The target was a copper-binding protein from Burkholderiales.

Target sequence: MNRFTRLLSSAAVAGTLFAIGSVQAHDTHEAPGASAPMEMSHGEVRTVDKDSARLTIKHGELKNLGMPAMTMVFRVKDPSMLGQVKPGDAIDFMAEKVDGALTVTMLQAAR

Starting nanobody, numbered sequentially along the chain: QVQLQESGGGLVQPGGSLRLSCAASGFTFYIIYMGWFRQAPGKEREFVAASISSDGSTNYADSVKGRFTISTDNAKNTVYLQMNSLNSGDTAVYYCAALVSRSPDYNPDDNRQYWGQGTQVTVSS

Backbone model:
Amino acid sequence: MNRFTRLLSSAAVAGTLFAIGSVQAHDTHEAPGASAPMEMSHGEVRTVDKDSARLTIKHGELKNLGMPAMTMVFRVKDPSMLGQVKPGDAIDFMAEKVDGALTVTMLQAAR
Amino acid sequence: QVQLQESGGGLVQPGGSLRLSCAASGFTFYIIYMGWFRQAPGKEREFVAASISSDGSTNYADSVKGRFTISTDNAKNTVYLQMNSLNSGDTAVYYCAALVSRSPDYNPDDNRQYWGQGTQVTVSS
Repeated sequence: MNRFTRLLSSAAVAGTLFAIGSVQAHDTHEAPGASAPMEMSHGEVRTVDKDSARLTIKHGELKNLGMPAMTMVFRVKDPSMLGQVKPGDAIDFMAEKVDGALTVTMLQAAR
Repeated sequence: QVQLQESGGGLVQPGGSLRLSCAASGFTFYIIYMGWFRQAPGKEREFVAASISSDGSTNYADSVKGRFTISTDNAKNTVYLQMNSLNSGDTAVYYCAALVSRSPDYNPDDNRQYWGQGTQVTVSS
């Protein structure tokens, strides 16, 4: 019964499955059983590229996307985010696919 | 478009071994990583192992370190998971995953993630 979630865009949506304990889910070629918790991921900023609006992060597992710990280049949803961080900063962030591209949609300094 | 095809699953006794394979095929693509995830009934999907092409590293979940080994055959765009000392906690559907790019750079606009259909591994006495 895997359903295709068209795009659980960052609409954050209804992805709030905490209440029921029943599976509802999505139906598609997306990651099977991919109803991951909507929690932020952790990483370290490696580079900030203001000219191309890109952020390189050495990150832990991205459970919402089913990605292992690695270092990746991301788009940012809001270019002002690039002014909030520098190489070496530890951050908590949300990454999502926006228009098919891995995109940081939220970030904040880690504690 | 890339397709991932897993093979090698099956029924095995505790202490036994299996070797999973996953081959990537399709139009021109560059592999950023290939790896394995698994999902047991009633549990969330969990990471198992990955081979990161960009830096040559391998990563393993703590629950499989020392028992599982990931390896690759780049000429065939294939990743393998050698699973030794299997126990009942390893029973799951194992999914191959890959992140690929249309070009050899790290441009996020060119990256796409793909999943296989899964292969069942059952460890029972």

All structures and effects on binding here were computed rather than measured, and reflect how a structure prediction model judged each interface.

The first variant, D109R in the binder's CDR3, came out far behind the starting design in the prediction. D109 had formed salt bridges with target R54 and R75, whereas the arginine variant could not be placed reliably on the target. Repulsion from those two arginines was the likely problem. The starting design remained the reference.

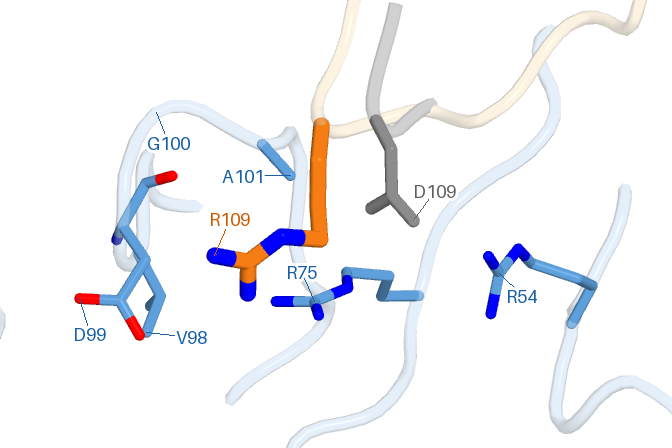
D109R laid onto the earlier pose near target R54 and R75, with the old side chain gray, the new one orange and target residues blue. Only one of the repeated predictions is pictured each time, with dashes for its possible hydrogen bonds; the text follows the consensus of the predictions, so the two can differ.

With D109E/N111I, predicted binding was stronger. E109 kept both salt bridges and also touched target A101. Binder N111 had only grazed target M72 and G100, while I111 packed against M72 and L102 and hydrogen-bonded through its backbone to K97. The pose shifted, giving up some framework contacts but adding, among others, a backbone hydrogen bond between binder P108 and target L102. This variant alone could not separate the two mutations, and both went into the new reference.

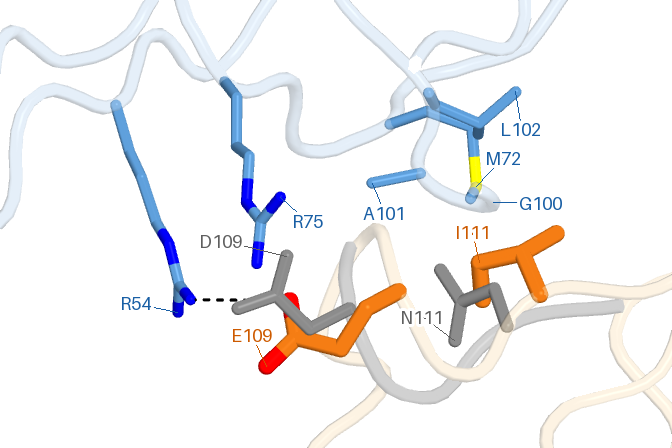
D109E/N111I with target R54, M72, R75, A101 and L102.

N107D, also in CDR3, improved the modelled interface and was carried forward. The asparagine's hydrogen bond to target R54 became a salt bridge as the pose adjusted. Aspartate is nearly the same shape as asparagine, so the gain probably came from placing a negative charge beside the arginine.

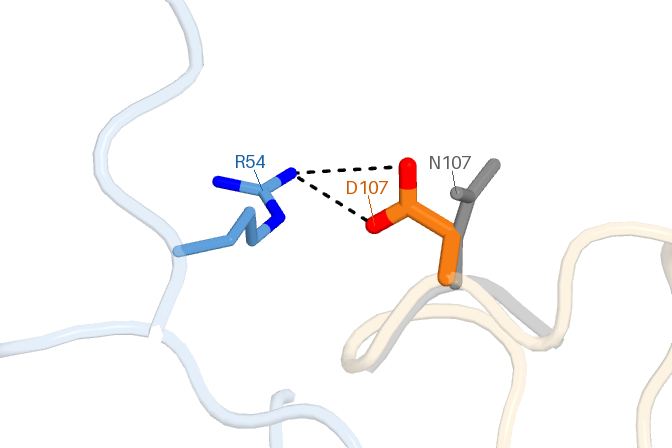
N107D beside target R54.

The reversion E109D left the prediction about level, and the reference kept E109. The shorter side chain still formed salt bridges with target R54 and R75, though it no longer packed against R75 and A101. Glutamate's extra length apparently mattered little, which pointed to N111I as the useful half of the earlier pair.

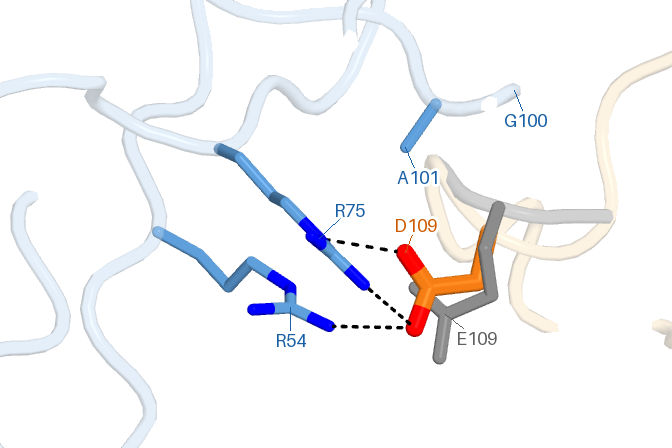
E109D with target R54, R75, G100 and A101.

Predicted binding was weaker with L99N/Q113R, and the pair was dropped. Binder L99 had rested against target M67, M70 and M72, but N99 only brushed M67. Binder R113 kept the glutamine's hydrogen bond to the target G66 backbone and added one to L65. Losing a hydrophobic partner for the methionines seemed the likelier cause, although neither CDR3 mutation was tested alone.

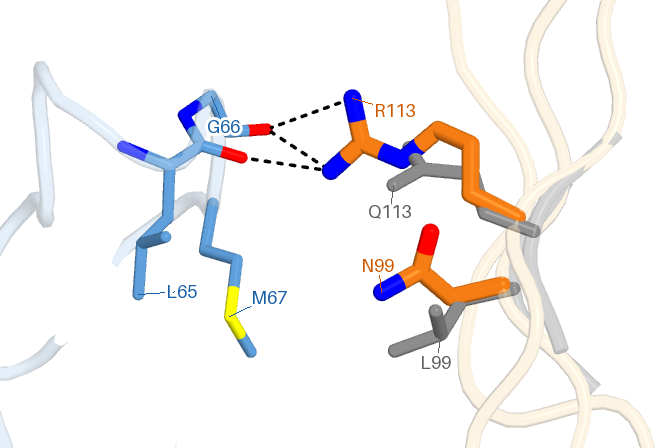
L99N/Q113R near target L65, G66 and M67, with the old binder laid onto the new pose.

E109S made no appreciable difference to the prediction and was not adopted. Serine touched target A101 but gave up the salt bridges to R54 and R75. Those bridges therefore looked dispensable, at least with binder D107 available to pair with target R54.

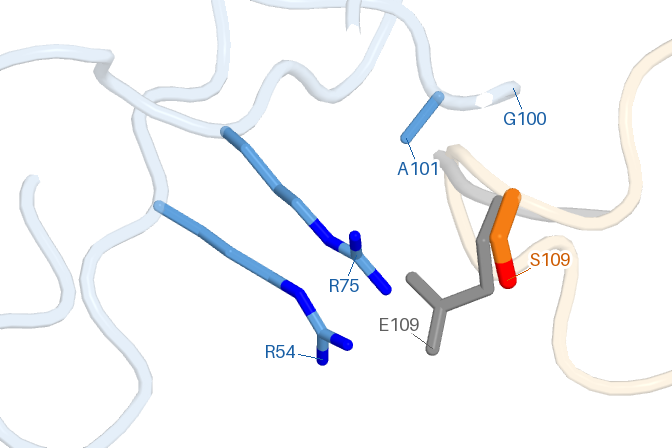
E109S with target R54, R75, G100 and A101.

I52R/P108W, spanning CDR2 and CDR3, fell far behind the reference in the prediction. Binder I52 had packed against target M70, and P108 had nestled among target R54, V73, F74, R75 and L102. The variant gave no trustworthy pose to inspect. Tryptophan may have been too bulky for the proline's site, or arginine poorly suited to the methionine, but the effects could not be separated.

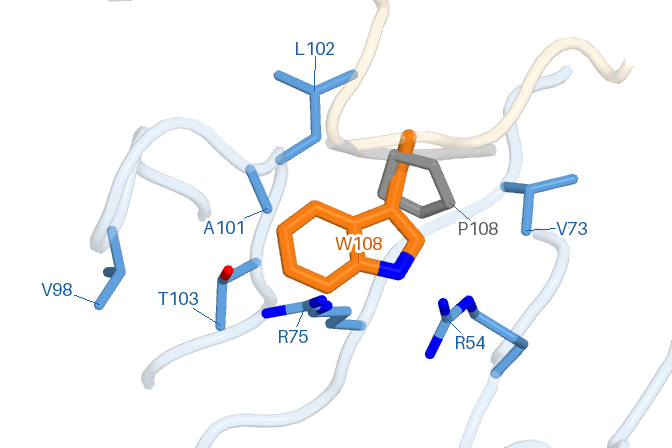
P108W laid onto the earlier pose among target R54, V73, R75 and L102.

S54R, in the binder's CDR2, came out ahead in the prediction and became the reference. Neither the serine nor the arginine made a consistent contact with the target. The pose moved, but the contacts did not explain the gain.

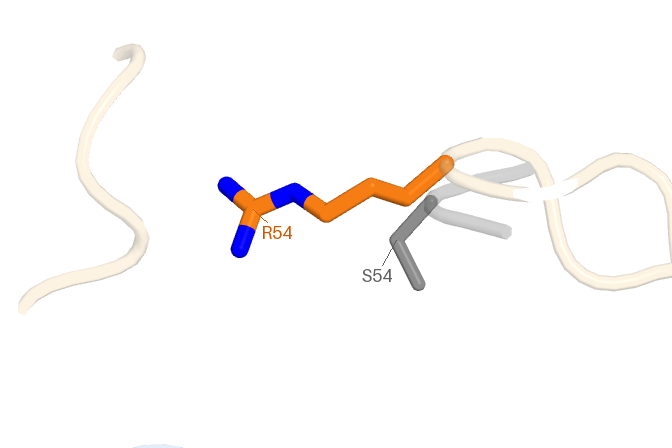
Binder S54R, with the old binder laid onto the new pose and no target residue near enough to draw.

With P108Q, the modelled interface deteriorated sharply, so proline stayed. It had contacted target R54, V73, F74, R75 and L102 and made the backbone hydrogen bond to L102, whereas glutamine merely skimmed G100 and A101. In the shifted pose, binder I111 gained a backbone hydrogen bond to target G100 but came off M72. A flexible polar residue probably could neither fill this site nor hold the loop's shape.

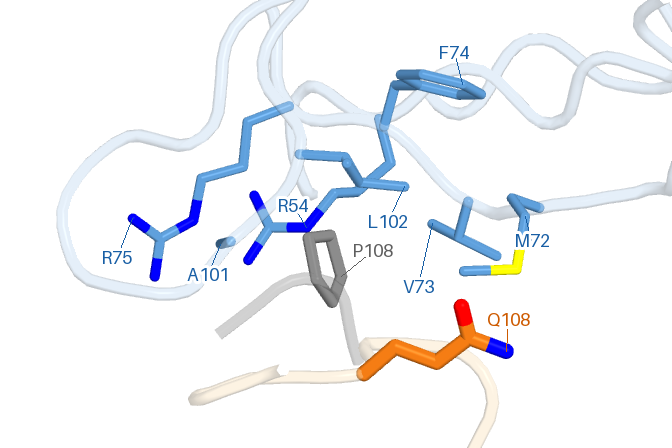
P108Q with target R54, M72, V73, F74, R75 and L102.

P108L made predicted binding much weaker and was discarded. Of the proline's target partners, leucine retained only R54 and V73. The backbone bond to target L102 disappeared, and binder I111 again lost target M72. Hydrophobic character was apparently not enough, suggesting that proline's compact ring or restricted backbone was what counted.

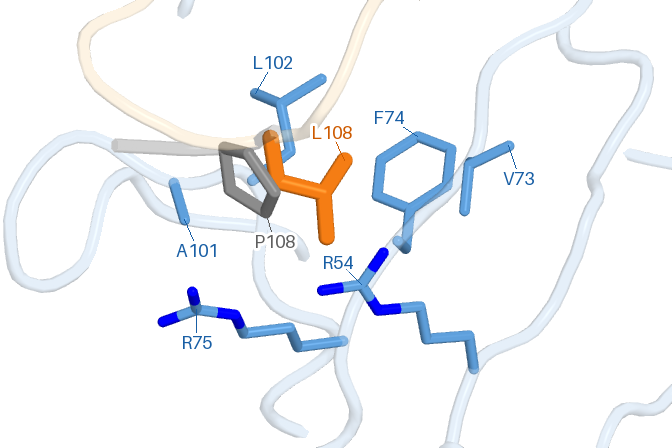
P108L among target R54, V73, F74, R75 and L102, with the old binder laid onto the new pose.

The reversion I111N came out behind the reference in the prediction. Where isoleucine had packed against target M72 and L102 and made a backbone bond to K97, asparagine made only glancing contacts. Binder P108 also lost its hydrogen bond to target L102, and binder L99 moved from target M67 to M72. This isolated the value of I111, which probably anchored the loop on a hydrophobic patch.

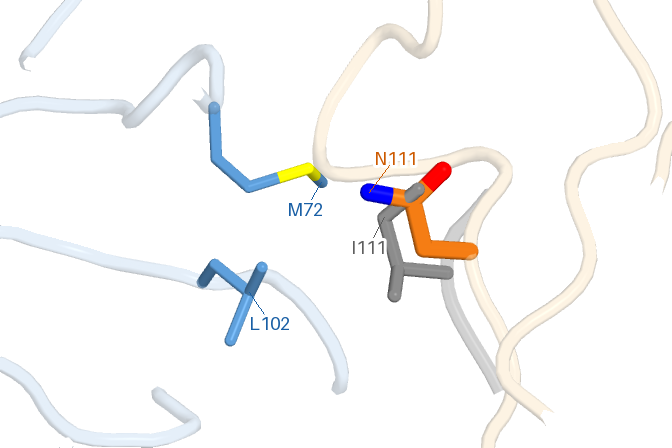
I111N beside target M72 and L102.

Y33L/Q113Y, in CDR1 and CDR3, left predicted binding essentially unchanged, and the reference stood. Binder L33 still touched target P68 but lacked the tyrosine's contact with M70 and its hydrogen bond to the G66 backbone. Binder Y113 preserved the glutamine's hydrogen bond to target G66 and also packed against that residue. Both mutations may have been neutral, or one may have offset the other.

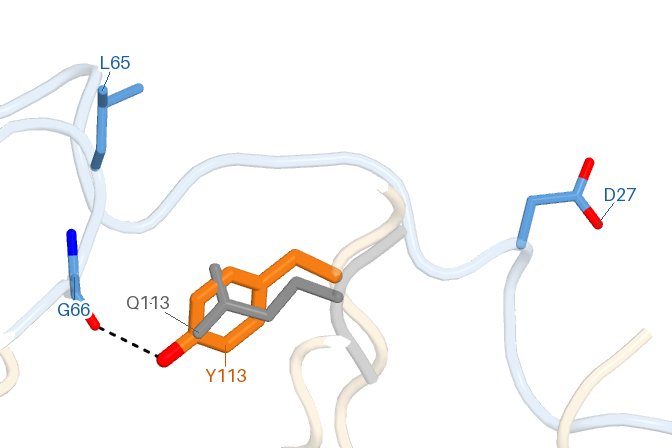
Q113Y with target D27, L65 and G66.

The modelled interface deteriorated with N59Y in CDR2, which was not kept. Asparagine had hydrogen-bonded to the backbone of target A69, and tyrosine instead lay against P68 and A69. Binder Q113 also lost its bond to the target G66 backbone. The added aromatic packing seemed a poor trade for these polar contacts.

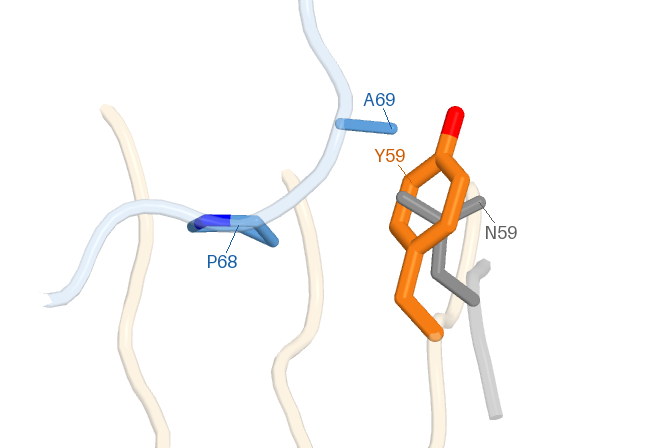
N59Y beside target P68 and A69.

For I111S, predicted binding was weaker than for the reference. Serine scarcely reached target M72, K97 and G100, and the isoleucine's packing on L102 was gone. As with asparagine, the backbone bond between binder P108 and target L102 was lost, and new contacts elsewhere did not compensate. Both polar replacements thus suggested a need for hydrophobic bulk here.

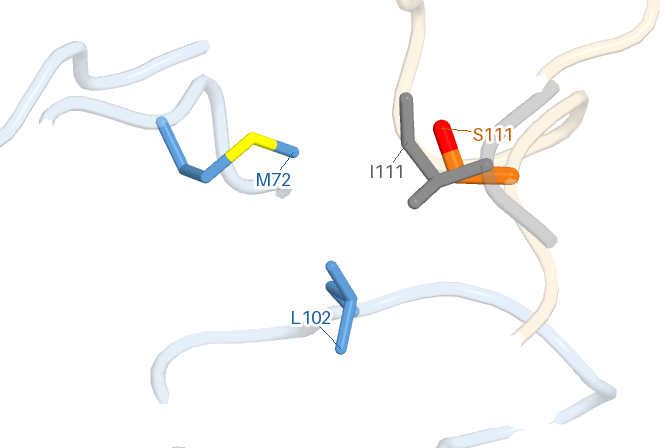
I111S beside target M72 and L102.

E109Y finished roughly even with the reference in the prediction, so glutamate remained. By this stage, E109 formed a salt bridge only with target R54 and touched A101. Tyrosine exchanged that bridge for a hydrogen bond and packing with target R75, while keeping the A101 contact. The position appeared to accept acidic, small polar and aromatic side chains alike.

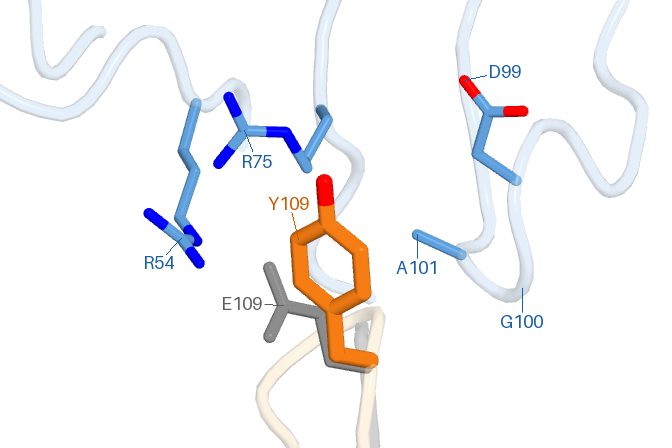
E109Y with target R54, R75, D99, G100 and A101.

P108V came out far behind in the prediction and was set aside. Valine kept only target V73 from the proline's contacts. As the pose shifted, binder D107 lost its salt bridge to target R54, and binder I111 lost target M72. Even a hydrophobic residue close to proline in size did not substitute, supporting the idea that the ring positioned its neighbours as well.

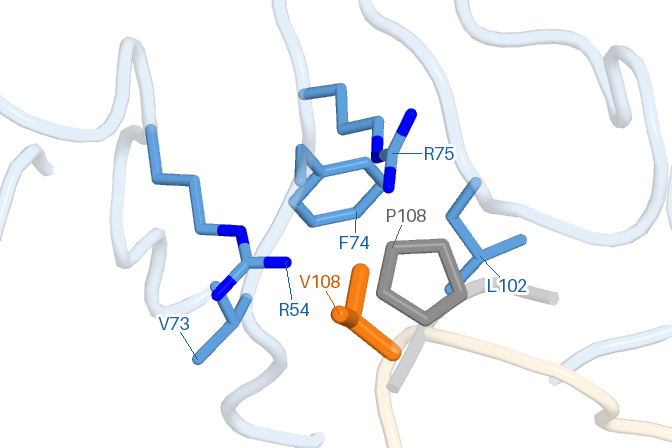
P108V among target R54, V73, F74, R75 and L102, with the old binder laid onto the new pose.

The best design overall was S54R/N107D/D109E/N111I, which had a confidently modelled interface and came out far ahead of the start in the prediction.

Final sequence: QVQLQESGGGLVQPGGSLRLSCAASGFTFYIIYMGWFRQAPGKEREFVAASISRDGSTNYADSVKGRFTISTDNAKNTVYLQMNSLNSGDTAVYYCAALVSRSPDYDPEDIRQYWGQGTQVTVSS

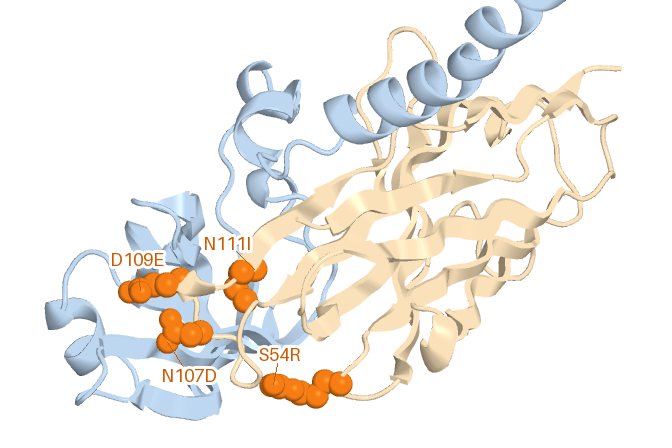
The final complex, with the target pale blue, the binder pale orange and the side chains that differ from the start as orange spheres.

Against this target, the predictions favored a CDR3 built around P108, seated among target R54, V73, F74, R75 and L102 and bonded to the L102 backbone. Around it, they favored an acidic residue at binder 107 to pair with target R54, and a hydrophobic one such as isoleucine at binder 111 to cover target M72 and L102. Along the target loop from G66 to A69, the small hydrogen-bonding N59 of the binder was preferred over tyrosine. Binder L99 also seemed worth keeping near the target's methionines, though that evidence came from a double mutation. Arginine at binder 54 helped for no evident structural reason.

Binder 109 was permissive despite its salt bridges, and binder 33 and 113 tolerated the joint change to leucine and tyrosine. The predictions argued against replacing P108, making 111 polar, or putting a positive charge at 109 next to the target's arginines.